# Fitting a minibinder to a dehydratase surface

How do you hold on to a surface that mixes an exposed strand edge, greasy patches and charged groups? The strand needs hydrogen-bond partners, the patches need side chains of matching shape, and burying a charge has a price. That is the problem posed by this site on 3-hydroxyacyl-[acyl-carrier-protein] dehydratase from Paenibacillaceae.

Here is the target: MRFLMVDRIEEIVPAKEIKASKLITGDDPFACDPVSGEPGLWEGIAVEALCQAGAWLIMHSTEFRQRAVLLGAEQIVIHGRAVPGDVLQLHGELHSLDGQSAVFSGKGYVNGACMLELHYMMCALIPVEELEATEDVKRTFRLLRREISG

And here is our 78-residue starting minibinder: ERTLTMRAVIVDGRPTVLMRNEKGRVVFRKTTYPLDDDHVLPVFQARDDDSEEWVTILEAPVKPDLSVSPFDNVALLR

Co-folded model of the target and the binder:
Amino acid sequence: MRFLMVDRIEEIVPAKEIKASKLITGDDPFACDPVSGEPGLWEGIAVEALCQAGAWLIMHSTEFRQRAVLLGAEQIVIHGRAVPGDVLQLHGELHSLDGQSAVFSGKGYVNGACMLELHYMMCALIPVEELEATEDVKRTFRLLRREISG
Amino acid sequence: ERTLTMRAVIVDGRPTVLMRNEKGRVVFRKTTYPLDDDHVLPVFQARDDDSEEWVTILEAPVKPDLSVSPFDNVALLR
Repeated sequence: MRFLMVDRIEEIVPAKEIKASKLITGDDPFACDPVSGEPGLWEGIAVEALCQAGAWLIMHSTEFRQRAVLLGAEQIVIHGRAVPGDVLQLHGELHSLDGQSAVFSGKGYVNGACMLELHYMMCALIPVEELEATEDVKRTFRLLRREISG
Repeated sequence: ERTLTMRAVIVDGRPTVLMRNEKGRVVFRKTTYPLDDDHVLPVFQARDDDSEEWVTILEAPVKPDLSVSPFDNVALLR
């Protein structure tokens, strides 16, 4: 099973920035706060989605030779929630990328309002091919970039 | 309205991602357990402040070589 929290990669500029999105559905197993029971995408899962956008940017920027391993993040600010029917817009940028590490920051938006900030996510880099065929990762990336037209 | 910090650590030999609030309390964690030769079991949990118990929000077997999550890749640090 593959855990994907990004539905589309709408824009990507190597070594610089990504715009991605996630549709929040009522069928998502985390469409409610696990403690309060309130409807909405659980905050930790929203952070995961933004981190995955950073991971896609890092892999794309290294021509899918390397992937991100989380070390930490300096600050996460949560302002609100996305509810079923919302599209969580994930925007982020690389502050640095070298052969061994990357630093990424981003924000999540719903209807133009910022609900999530991720500041200075630090990652170590490891070779993609140690874990999976690079072709499989590229295939998944192409699916996320593919427009579904009527 | 909520400010958190996030760190990847090893707890009792297990890769763990901790998110702390401004008071220093761990409010979310993701612990990755070995499951079999090809899979790991990440367990994502939230802290219930009243009971001080962990509530499991998500657990699902993941092949590490198919995960794009930086959280799941913590298990792969050497």

Every structure and outcome here comes from prediction, and no affinity has been measured.

At the outset, the binder's first strand pairs with the target's backbone between Leu71 and Ile78, its sheet covers target Trp42, and its helix lies by target Cys51 and Leu70. Mutations are always in the binder, and each design is compared with the baseline, the best design so far.

## 1. Across the sheet

We begin with Ala8→Trp, Val17→Tyr and Phe44→Leu. Ala8 hydrogen-bonds to the backbone of target Leu71, Val17 touches target Leu70, and Phe44 covers target Gly44 and Ile45.

This variant is predicted to lose affinity, so we keep the starting design. The new aromatics find no extra partners, while Leu44 only grazes target Ile45. Losing the phenyl ring's coverage may be the cost.

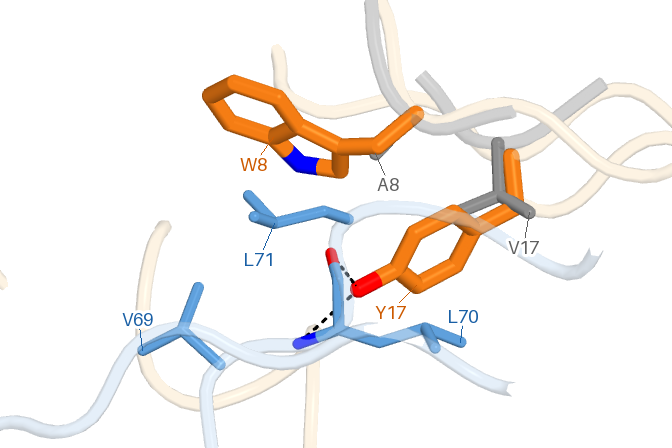
Ala8→Trp and Val17→Tyr beside target Val69, Leu70 and Leu71, with old side chains gray, new ones orange and target residues blue. Only one of the repeated predictions is pictured each time, with dashes for its possible hydrogen bonds; some don't hold up in repeat predictions, and the text doesn't count them.

## 2. Strand four and the loop

Next come Ala46→Glu and Ser67→Pro. Ala46 touches target Trp42, and Ser67 makes a backbone hydrogen bond with target Arg67.

In the model, these mutations leave the complex about as stable, and we pass over them. Glu46 still meets the tryptophan, while Pro67 makes no lasting contact, suggesting that the lost hydrogen bond contributes little.

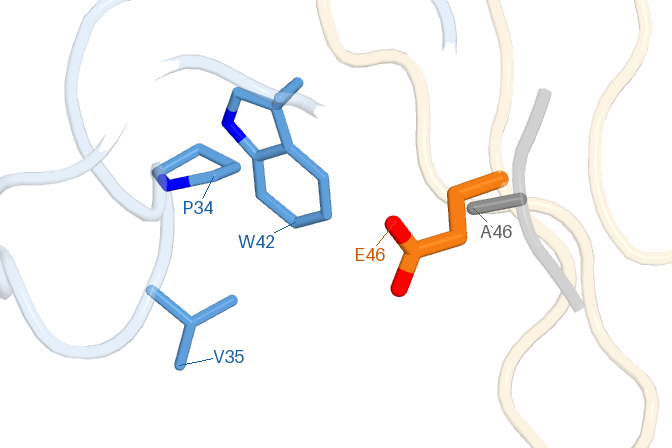
Ala46→Glu near target Pro34, Val35 and Trp42.

## 3. Both ends of the chain

Now take Leu4→Pro, Leu76→Val and Leu77→Phe. Leu4 pairs with target Ile76, Leu76 touches target Ile126 and Leu131, and Leu77 rests on target Val69.

This binder is a weaker predicted hit than the baseline. Pro4 keeps a backbone bond and adds target Ile78, but Val76 and Phe77 both disengage. Lost packing at the tail could explain it, as could proline's poor fit in a strand.

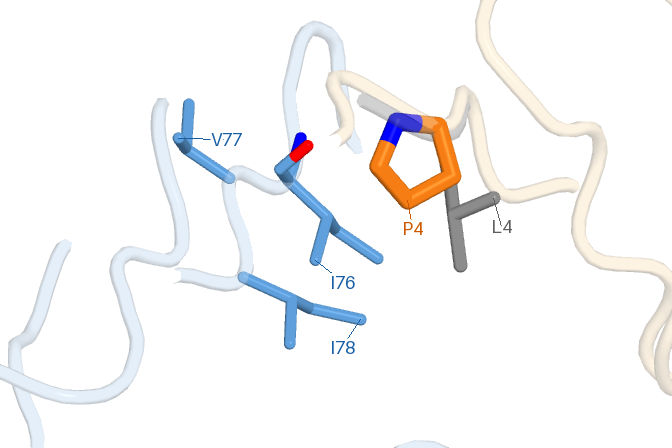
Leu4→Pro beside target Ile76, Val77 and Ile78.

## 4. Strand one and the loop

Here we have Thr3→Ile, Met6→Leu and Ser67→Arg. Thr3 touches target Gln75, Met6 lies among target Leu70, Ala73 and Ile76, and Ser67 bonds to target Arg67.

The variant is expected to keep the baseline's affinity and is not adopted. Ile3 and Arg67 retain their predecessors' contacts, and Leu6 preserves the strand pairing while touching target Gly72. One flexible hydrophobe seems to stand in for another.

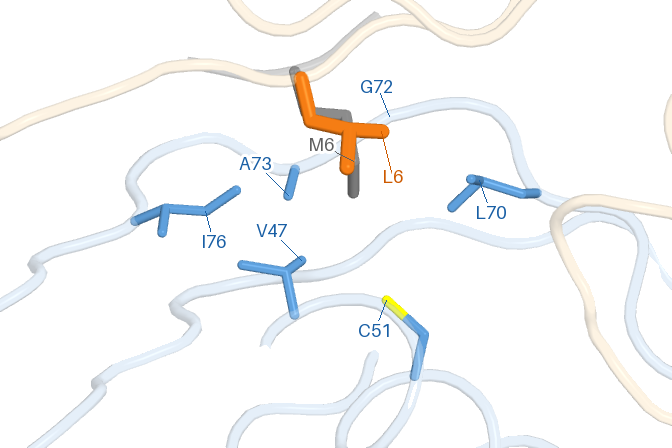
Met6→Leu among target Val47, Cys51, Leu70, Gly72, Ala73 and Ile76.

## 5. Around the helix

Consider Ser67→Tyr with Val74→Pro. Ser67 offers its backbone bond to target Arg67, and Val74 leans on target Leu70.

The computed stability is essentially unchanged, and so is our baseline. Yet Tyr67 hydrogen-bonds to target Glu48 and settles among Cys51, Gln52, Ala55, Ala68 and Leu70. Meanwhile Pro74 disengages, and binder Val68 leaves target Trp56 and Met59. The gains and losses plausibly cancel.

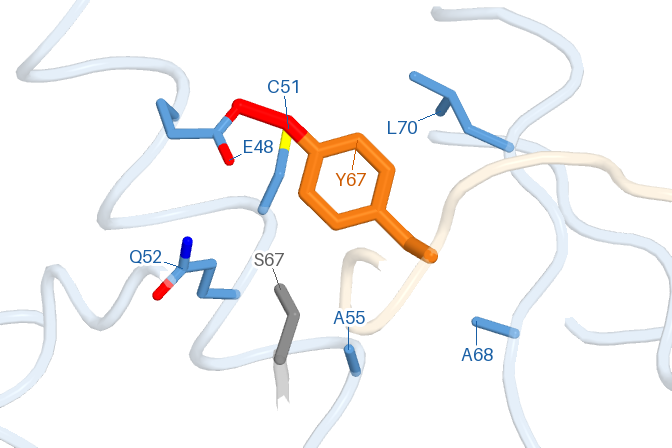
Ser67→Tyr near target Glu48, Cys51, Gln52, Ala55 and Leu70, with the old binder laid onto the new pose.

## 6. Strands four and five

We turn to Ala46→Arg, Leu58→Ala and Glu59→Arg. Ala46 touches target Trp42, Leu58 contacts target Phe3 and Phe30, and Glu59 has no regular partner.

This binder is a stronger predicted hit, and all three mutations enter the baseline. Arg46 keeps the tryptophan contact and forms a salt bridge with target Asp33. Ala58 withdraws, and Arg59 takes over at target Phe30. Arginine may suit this acidic, aromatic region because it offers both a positive charge and a flat face.

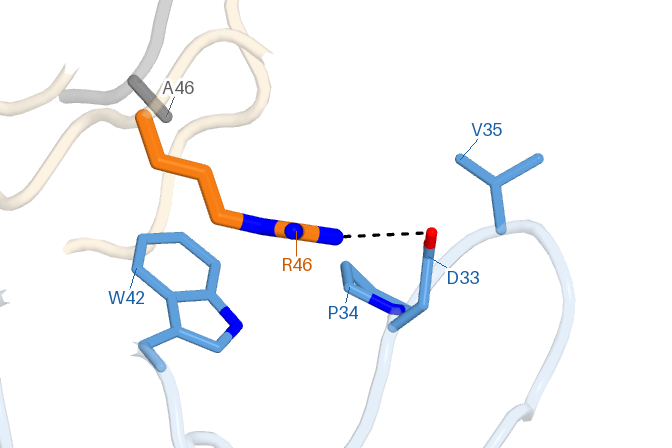
Ala46→Arg near target Asp33, Pro34, Val35 and Trp42.

## 7. The middle of the sheet

The mutations are Met19→Val, Phe28→Tyr and Arg46→Trp. Met19 reaches target Gly44 and Val47, Phe28 covers target Trp42 and Gly44, and Arg46 bridges to target Asp33.

The variant is predicted to lose a great deal of affinity. Val19 falls out of contact, Tyr28 leaves target Trp42, and Trp46 touches that residue but cannot make the salt bridge. Weakening neighboring contacts together probably compounds the damage.

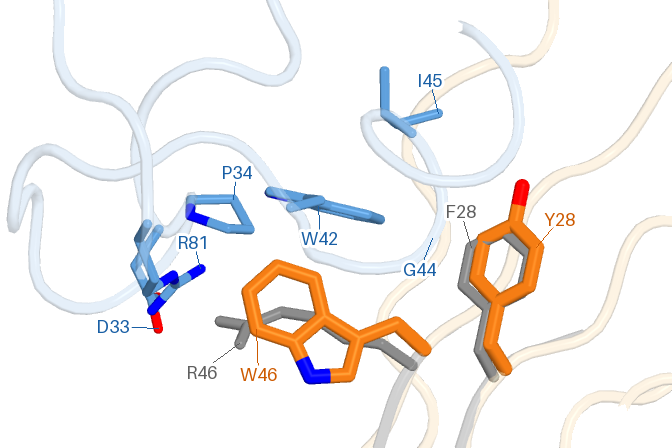
Arg46→Trp and Phe28→Tyr near target Asp33, Pro34, Trp42, Gly44 and Ile45.

## 8. Strand one and the helix

Now we try Met6→Ile, Ala8→Gly and Pro70→Ala. Met6 and Ala8 pair with target Ala73 and Leu71, respectively, and both touch target Leu70. Pro70 sits against target Cys51, Ala55 and Leu70.

The set stabilizes the modelled complex and becomes the baseline. Both strand bonds survive, Ile6 adds target Gly72, and binder Leu4 and Thr5 pick up target Ile78 and Glu74. Ala70, however, loses proline's contacts. Perhaps strand-favoring isoleucine and tiny glycine seat the strand well enough to compensate.

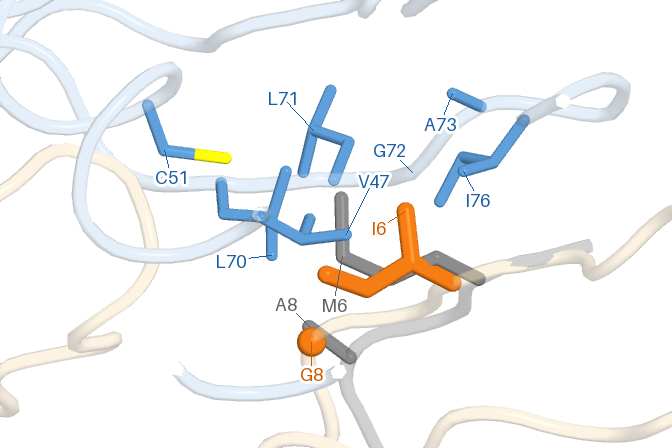
Met6→Ile and Ala8→Gly along target Leu70, Leu71, Gly72, Ala73 and Ile76.

## 9. Two strands and the helix

Take Leu4→Asn, Val27→Tyr and Asp72→Gln. Leu4 nestles against target Glu43, Ile76 and Ile78. Val27 has no lasting contact, and Asp72 just brushes target Leu131.

The prediction is a far weaker hit. Tyr27 gains target Trp42 and a hydrogen bond to Glu43, but Asn4 retains only target Ile76, and Gln72 is free. Binder Arg2 loses its salt bridge to target Glu43 and its pairing with Ile78, so the end of the strand seems to fray.

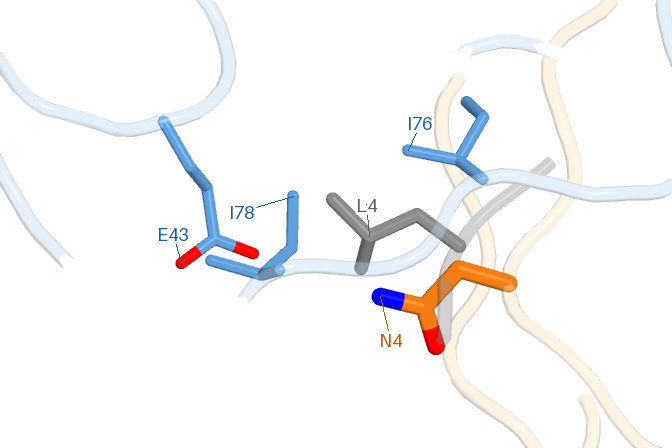
Leu4→Asn beside target Glu43, Ile76 and Ile78.

## 10. Strands one and five

Here are Thr3→Ile and Val55→Ser. Thr3 skims target Gln75, Ile76 and Val77, while Val55 touches target Pro34 and Trp42.

The variant should keep about the same predicted affinity, so the baseline stays. Ile3 rests on target Val77, and Ser55 keeps valine's partners. Binder Arg46 loses its salt bridge, hinting that this ion pair is dispensable.

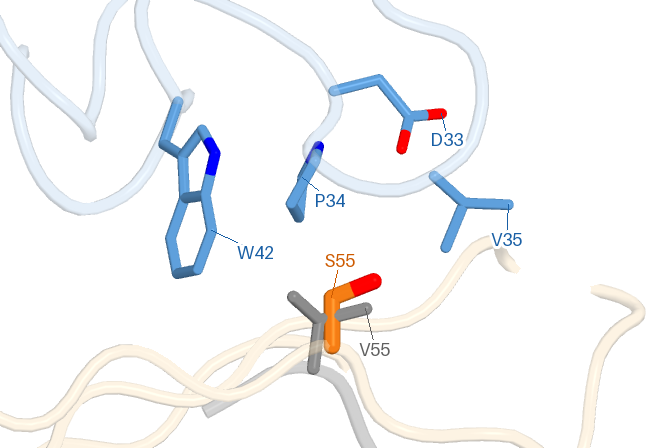
Val55→Ser near target Asp33, Pro34, Val35 and Trp42.

## 11. Two strands and the loop

Next are Thr5→Ser, Arg46→Lys and Lys63→Gly. Thr5 touches target Glu74, Arg46 engages target Asp33 and Trp42, and Lys63 grazes target Met1.

These mutations destabilize the predicted complex. Lys46 keeps the tryptophan but misses the salt bridge, and the other contacts persist. Since the previous design tolerates losing that bridge, the contacts don't fully explain this result.

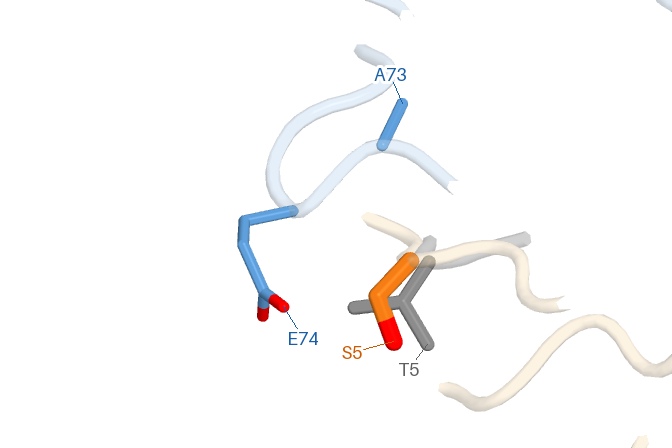
Thr5→Ser beside target Ala73 and Glu74.

## 12. Three hydrophobic positions

Consider Phe44→Leu, Val55→Met and Val62→Ile. Phe44 now contacts target Phe3, Phe30 and Ile45, Val55 meets target Pro34 and Trp42, and Val62 touches target Met1.

This binder is computed to be a much weaker hit, and its pose shifts. Leu44 loses target Phe30, Met55 only grazes Trp42, and Ile62 disengages. Every replacement is hydrophobic, so shape is the likely issue.

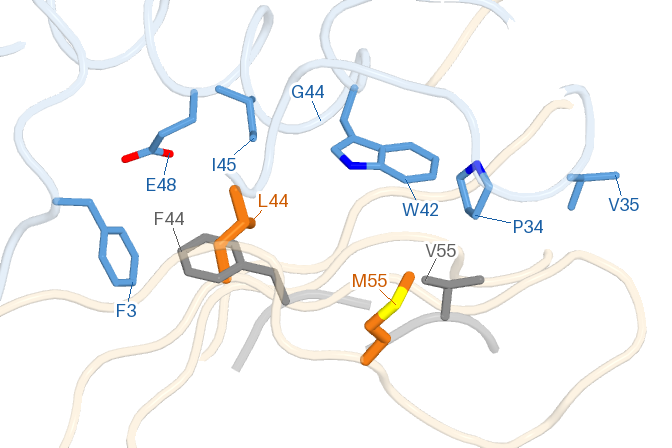
Phe44→Leu and Val55→Met near target Phe3, Pro34, Trp42, Gly44 and Ile45.

## 13. Strand five and the helix

Now we combine Val55→Ser with Ala70→Pro. Val55 lies against target Pro34 and Trp42, while Ala70 has no steady partner.

The variant is predicted to gain affinity, and we carry both mutations forward. Pro70 fills the space among target Cys51, Gln52, Ala55, Ala68 and Leu70, restoring a backbone bond to Leu70. Ser55 hydrogen-bonds to target Asp33 as binder Arg46 lets go of it. Serine made little difference in design 10, so the rigid proline is the likelier contributor, though neither is tested alone.

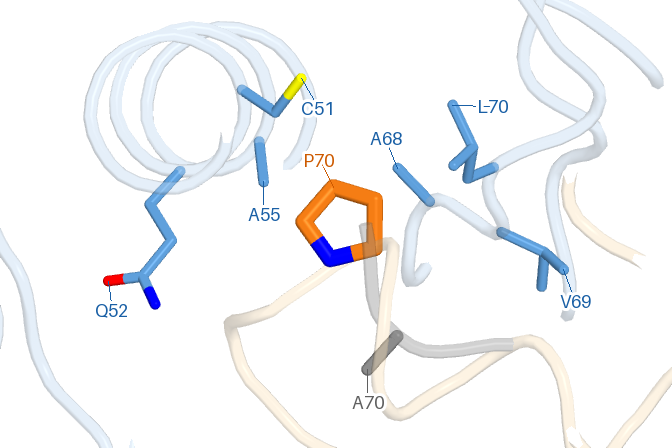
Ala70→Pro among target Cys51, Gln52, Ala55, Ala68, Val69 and Leu70.

## 14. Two charges and a ring

We come to Glu1→Gln, Arg59→Glu and Phe71→Met. Glu1 touches target Val77 and His79, Arg59 meets target Phe3 and Phe30, and Phe71 spans target Val47, Glu48, Cys51 and Leu70.

The modelled complex is destabilized. Gln1 and Glu59 keep the same partners, but Met71 loses target Cys51 and Leu70. A flexible chain probably fills this hollow less well than a ring, and the charge reversal may also matter.

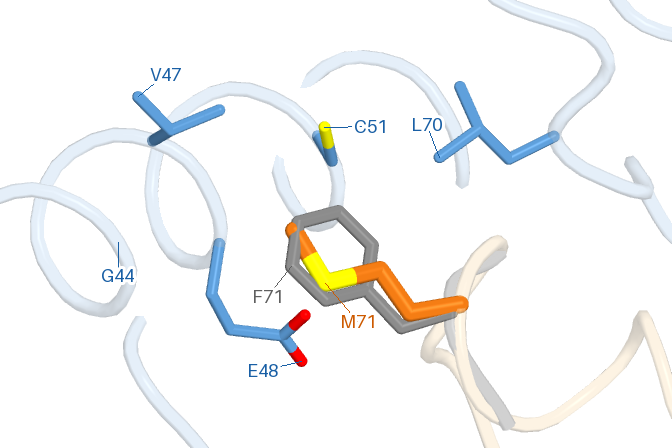
Phe71→Met near target Gly44, Val47, Glu48, Cys51 and Leu70.

## 15. The paired strand and the helix

The mutations are Leu4→Ile, Arg7→Phe and Pro70→Asp. Leu4 pairs with target Ile76 and touches Ile78, Arg7 skims the target strand, and Pro70 occupies the pocket by target Cys51.

We get a far weaker predicted hit, with a shifted pose. Ile4 stays engaged and Phe7 stays peripheral, but Asp70 abandons the pocket. Alanine also left it empty, in a design that improved, so the added trouble may be a charge facing a largely nonpolar site.

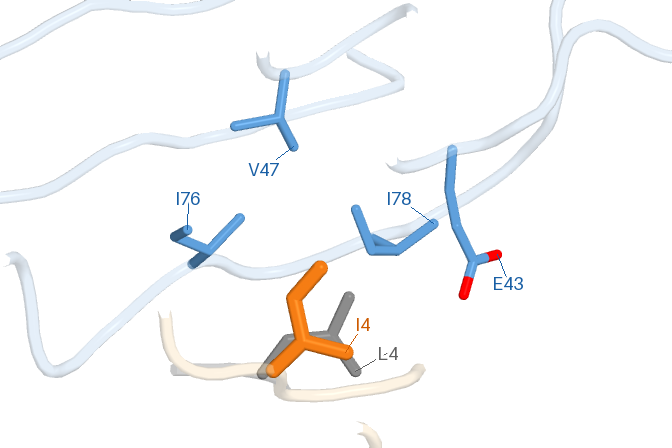
Leu4→Ile beside target Glu43, Val47, Ile76 and Ile78.

## 16. Strand, loop and helix

Take Arg7→Leu, Leu66→Gln and Asn73→Tyr. Arg7 lightly touches the target strand, Leu66 contacts target Arg67 and Val128, and Asn73 hydrogen-bonds to the backbone of target Ala68.

This variant is expected to lose affinity. Leu7 remains marginal, Gln66 moves over to target Met1, Arg2 and Phe3, and Tyr73 touches target Val69 without the hydrogen bond. Binder Arg46 regains its salt bridge, but that apparently cannot offset the disturbed loop and helix.

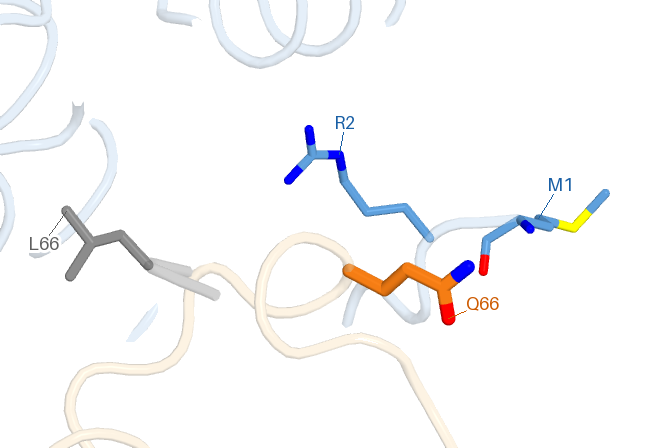
Leu66→Gln near target Met1 and Arg2, with the old binder laid onto the new pose.

## 17. Strand four and the start of the helix

Now for Arg46→Tyr, Ser69→Ile and Phe71→Gly. Arg46 rests on target Trp42, Ser69 hydrogen-bonds to target Glu48, and Phe71 fills the hollow beside that glutamate.

The set destabilizes the computed complex, and the pose moves. Tyr46 adds target Pro34, but Ile69 and Gly71 merely brush target Arg67 and Val69, respectively. Without the hydroxyl and the ring, the helix presumably loses its footing.

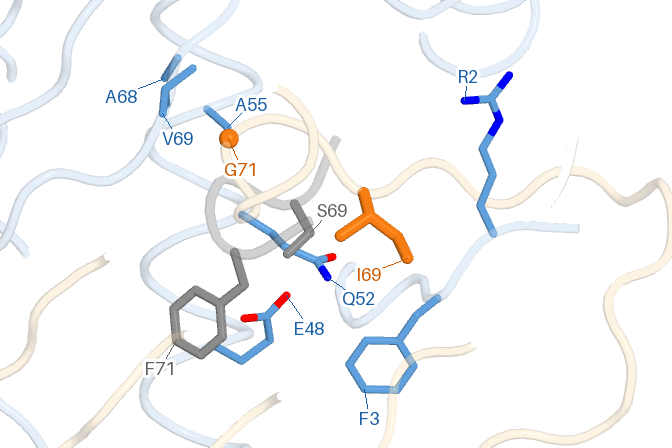
Phe71→Gly and Ser69→Ile near target Glu48, Gln52, Ala55, Ala68 and Val69, with the old binder laid onto the new pose.

## 18. Moving the aromatics

Here we have Leu4→Phe, Phe28→Val and Phe71→Tyr. Leu4 touches target Ile78, Phe28 covers target Trp42, Gly44 and Ile45, and Phe71 lies between target Val47 and Leu70.

This binder is a far weaker hit in the prediction, and it sits differently. Phe4 keeps the strand pairing, but Val28 reaches only target Gly44, and Tyr71 hardly meets Leu70. Valine is probably too short, and tyrosine's hydroxyl may not fit the hollow.

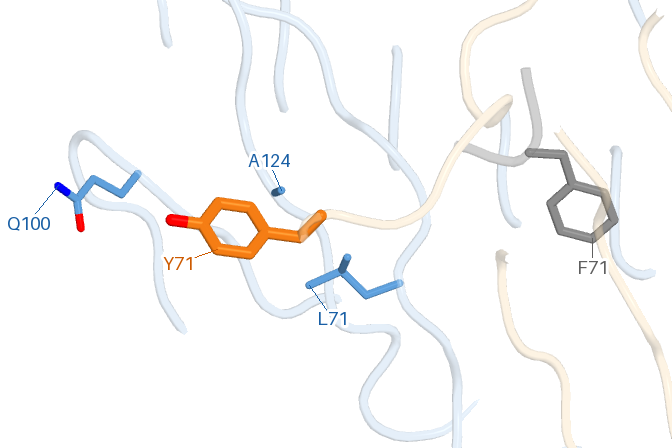
Phe71→Tyr with target Leu71, Gln100 and Ala124, and the old binder laid onto the new pose.

## 19. The sheet and the tail

Consider Phe28→Lys, Ile57→Val and Leu76→Ile. Phe28 and Ile57 both contact target Trp42, Ile57 also reaches target Pro29 and Phe30, and Leu76 touches target Val69 and Ile126.

The variant is predicted to lose affinity sharply. No reliable binding arrangement emerges, so we cannot read its contacts. Putting a charge on a hydrophobic patch makes Lys28 the natural suspect, but that is an inference.

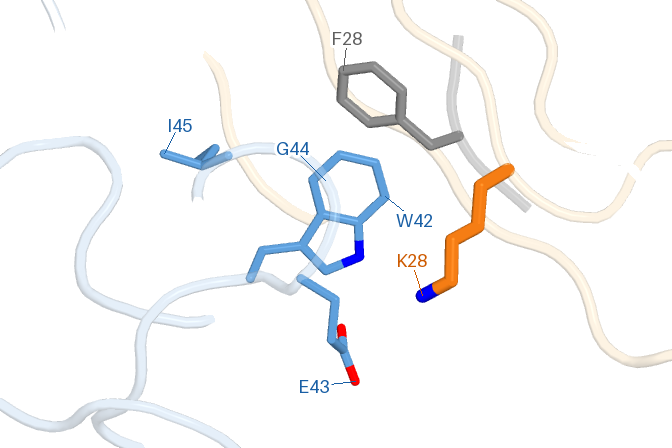
Phe28→Lys with target Trp42, Glu43, Gly44 and Ile45.

## What this target wants

The best design overall is number 13: ERTLTIRGVIVDGRPTVLMRNEKGRVVFRKTTYPLDDDHVLPVFQRRDDDSEEWSTIARAPVKPDLSVSPFDNVALLR

It carries Met6→Ile, Ala8→Gly, Ala46→Arg, Val55→Ser, Leu58→Ala and Glu59→Arg, with the original Pro70 restored. Its modelled interface is confident, and its predicted binding is far better than the starting design's.

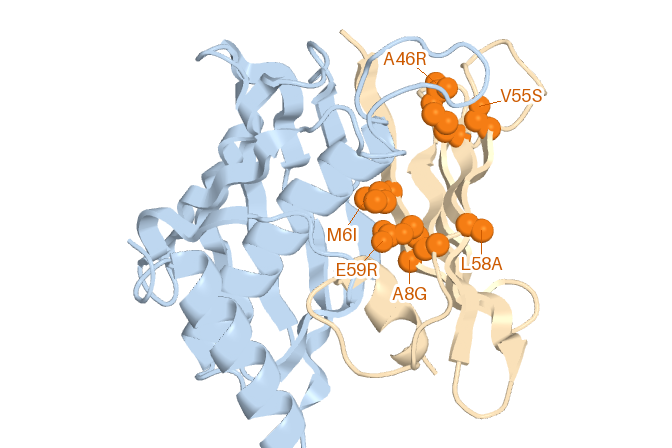
The whole final complex, with the target pale blue, the binder pale orange and side chains that differ from the start as orange spheres.

The predictions favor an intact strand pairing, with binder Arg2, Leu4, Ile6 and Gly8 bonded to target Ile78, Ile76, Ala73 and Leu71. They favor keeping Arg2's salt bridge to target Glu43, leucine at position 4, an aliphatic side chain at 6 and something small at 8.

On the binder's sheet, they favor phenylalanine at 28 and 44, covering the target around Trp42, Ile45 and Phe30, with Met19 and Ile57 alongside. Arginines at 46 and 59 and a small serine at 55 suit the rim near target Asp33 and Phe30, although the salt bridge to Asp33 looks optional.

At the binder's helix, they favor Pro70 and Phe71 against target Cys51 and Leu70, held by hydrogen bonds from Ser69 and Asn73, with leucines at 76 and 77. Binder positions 3 and 67 seem forgiving.

What the predictions disfavor is shrinking or adding polarity to the three phenylalanines, putting a charge in the proline's pocket, and trading established packing for new peripheral contacts. Because the mutations come in groups, each preference is an inference from the pattern across designs.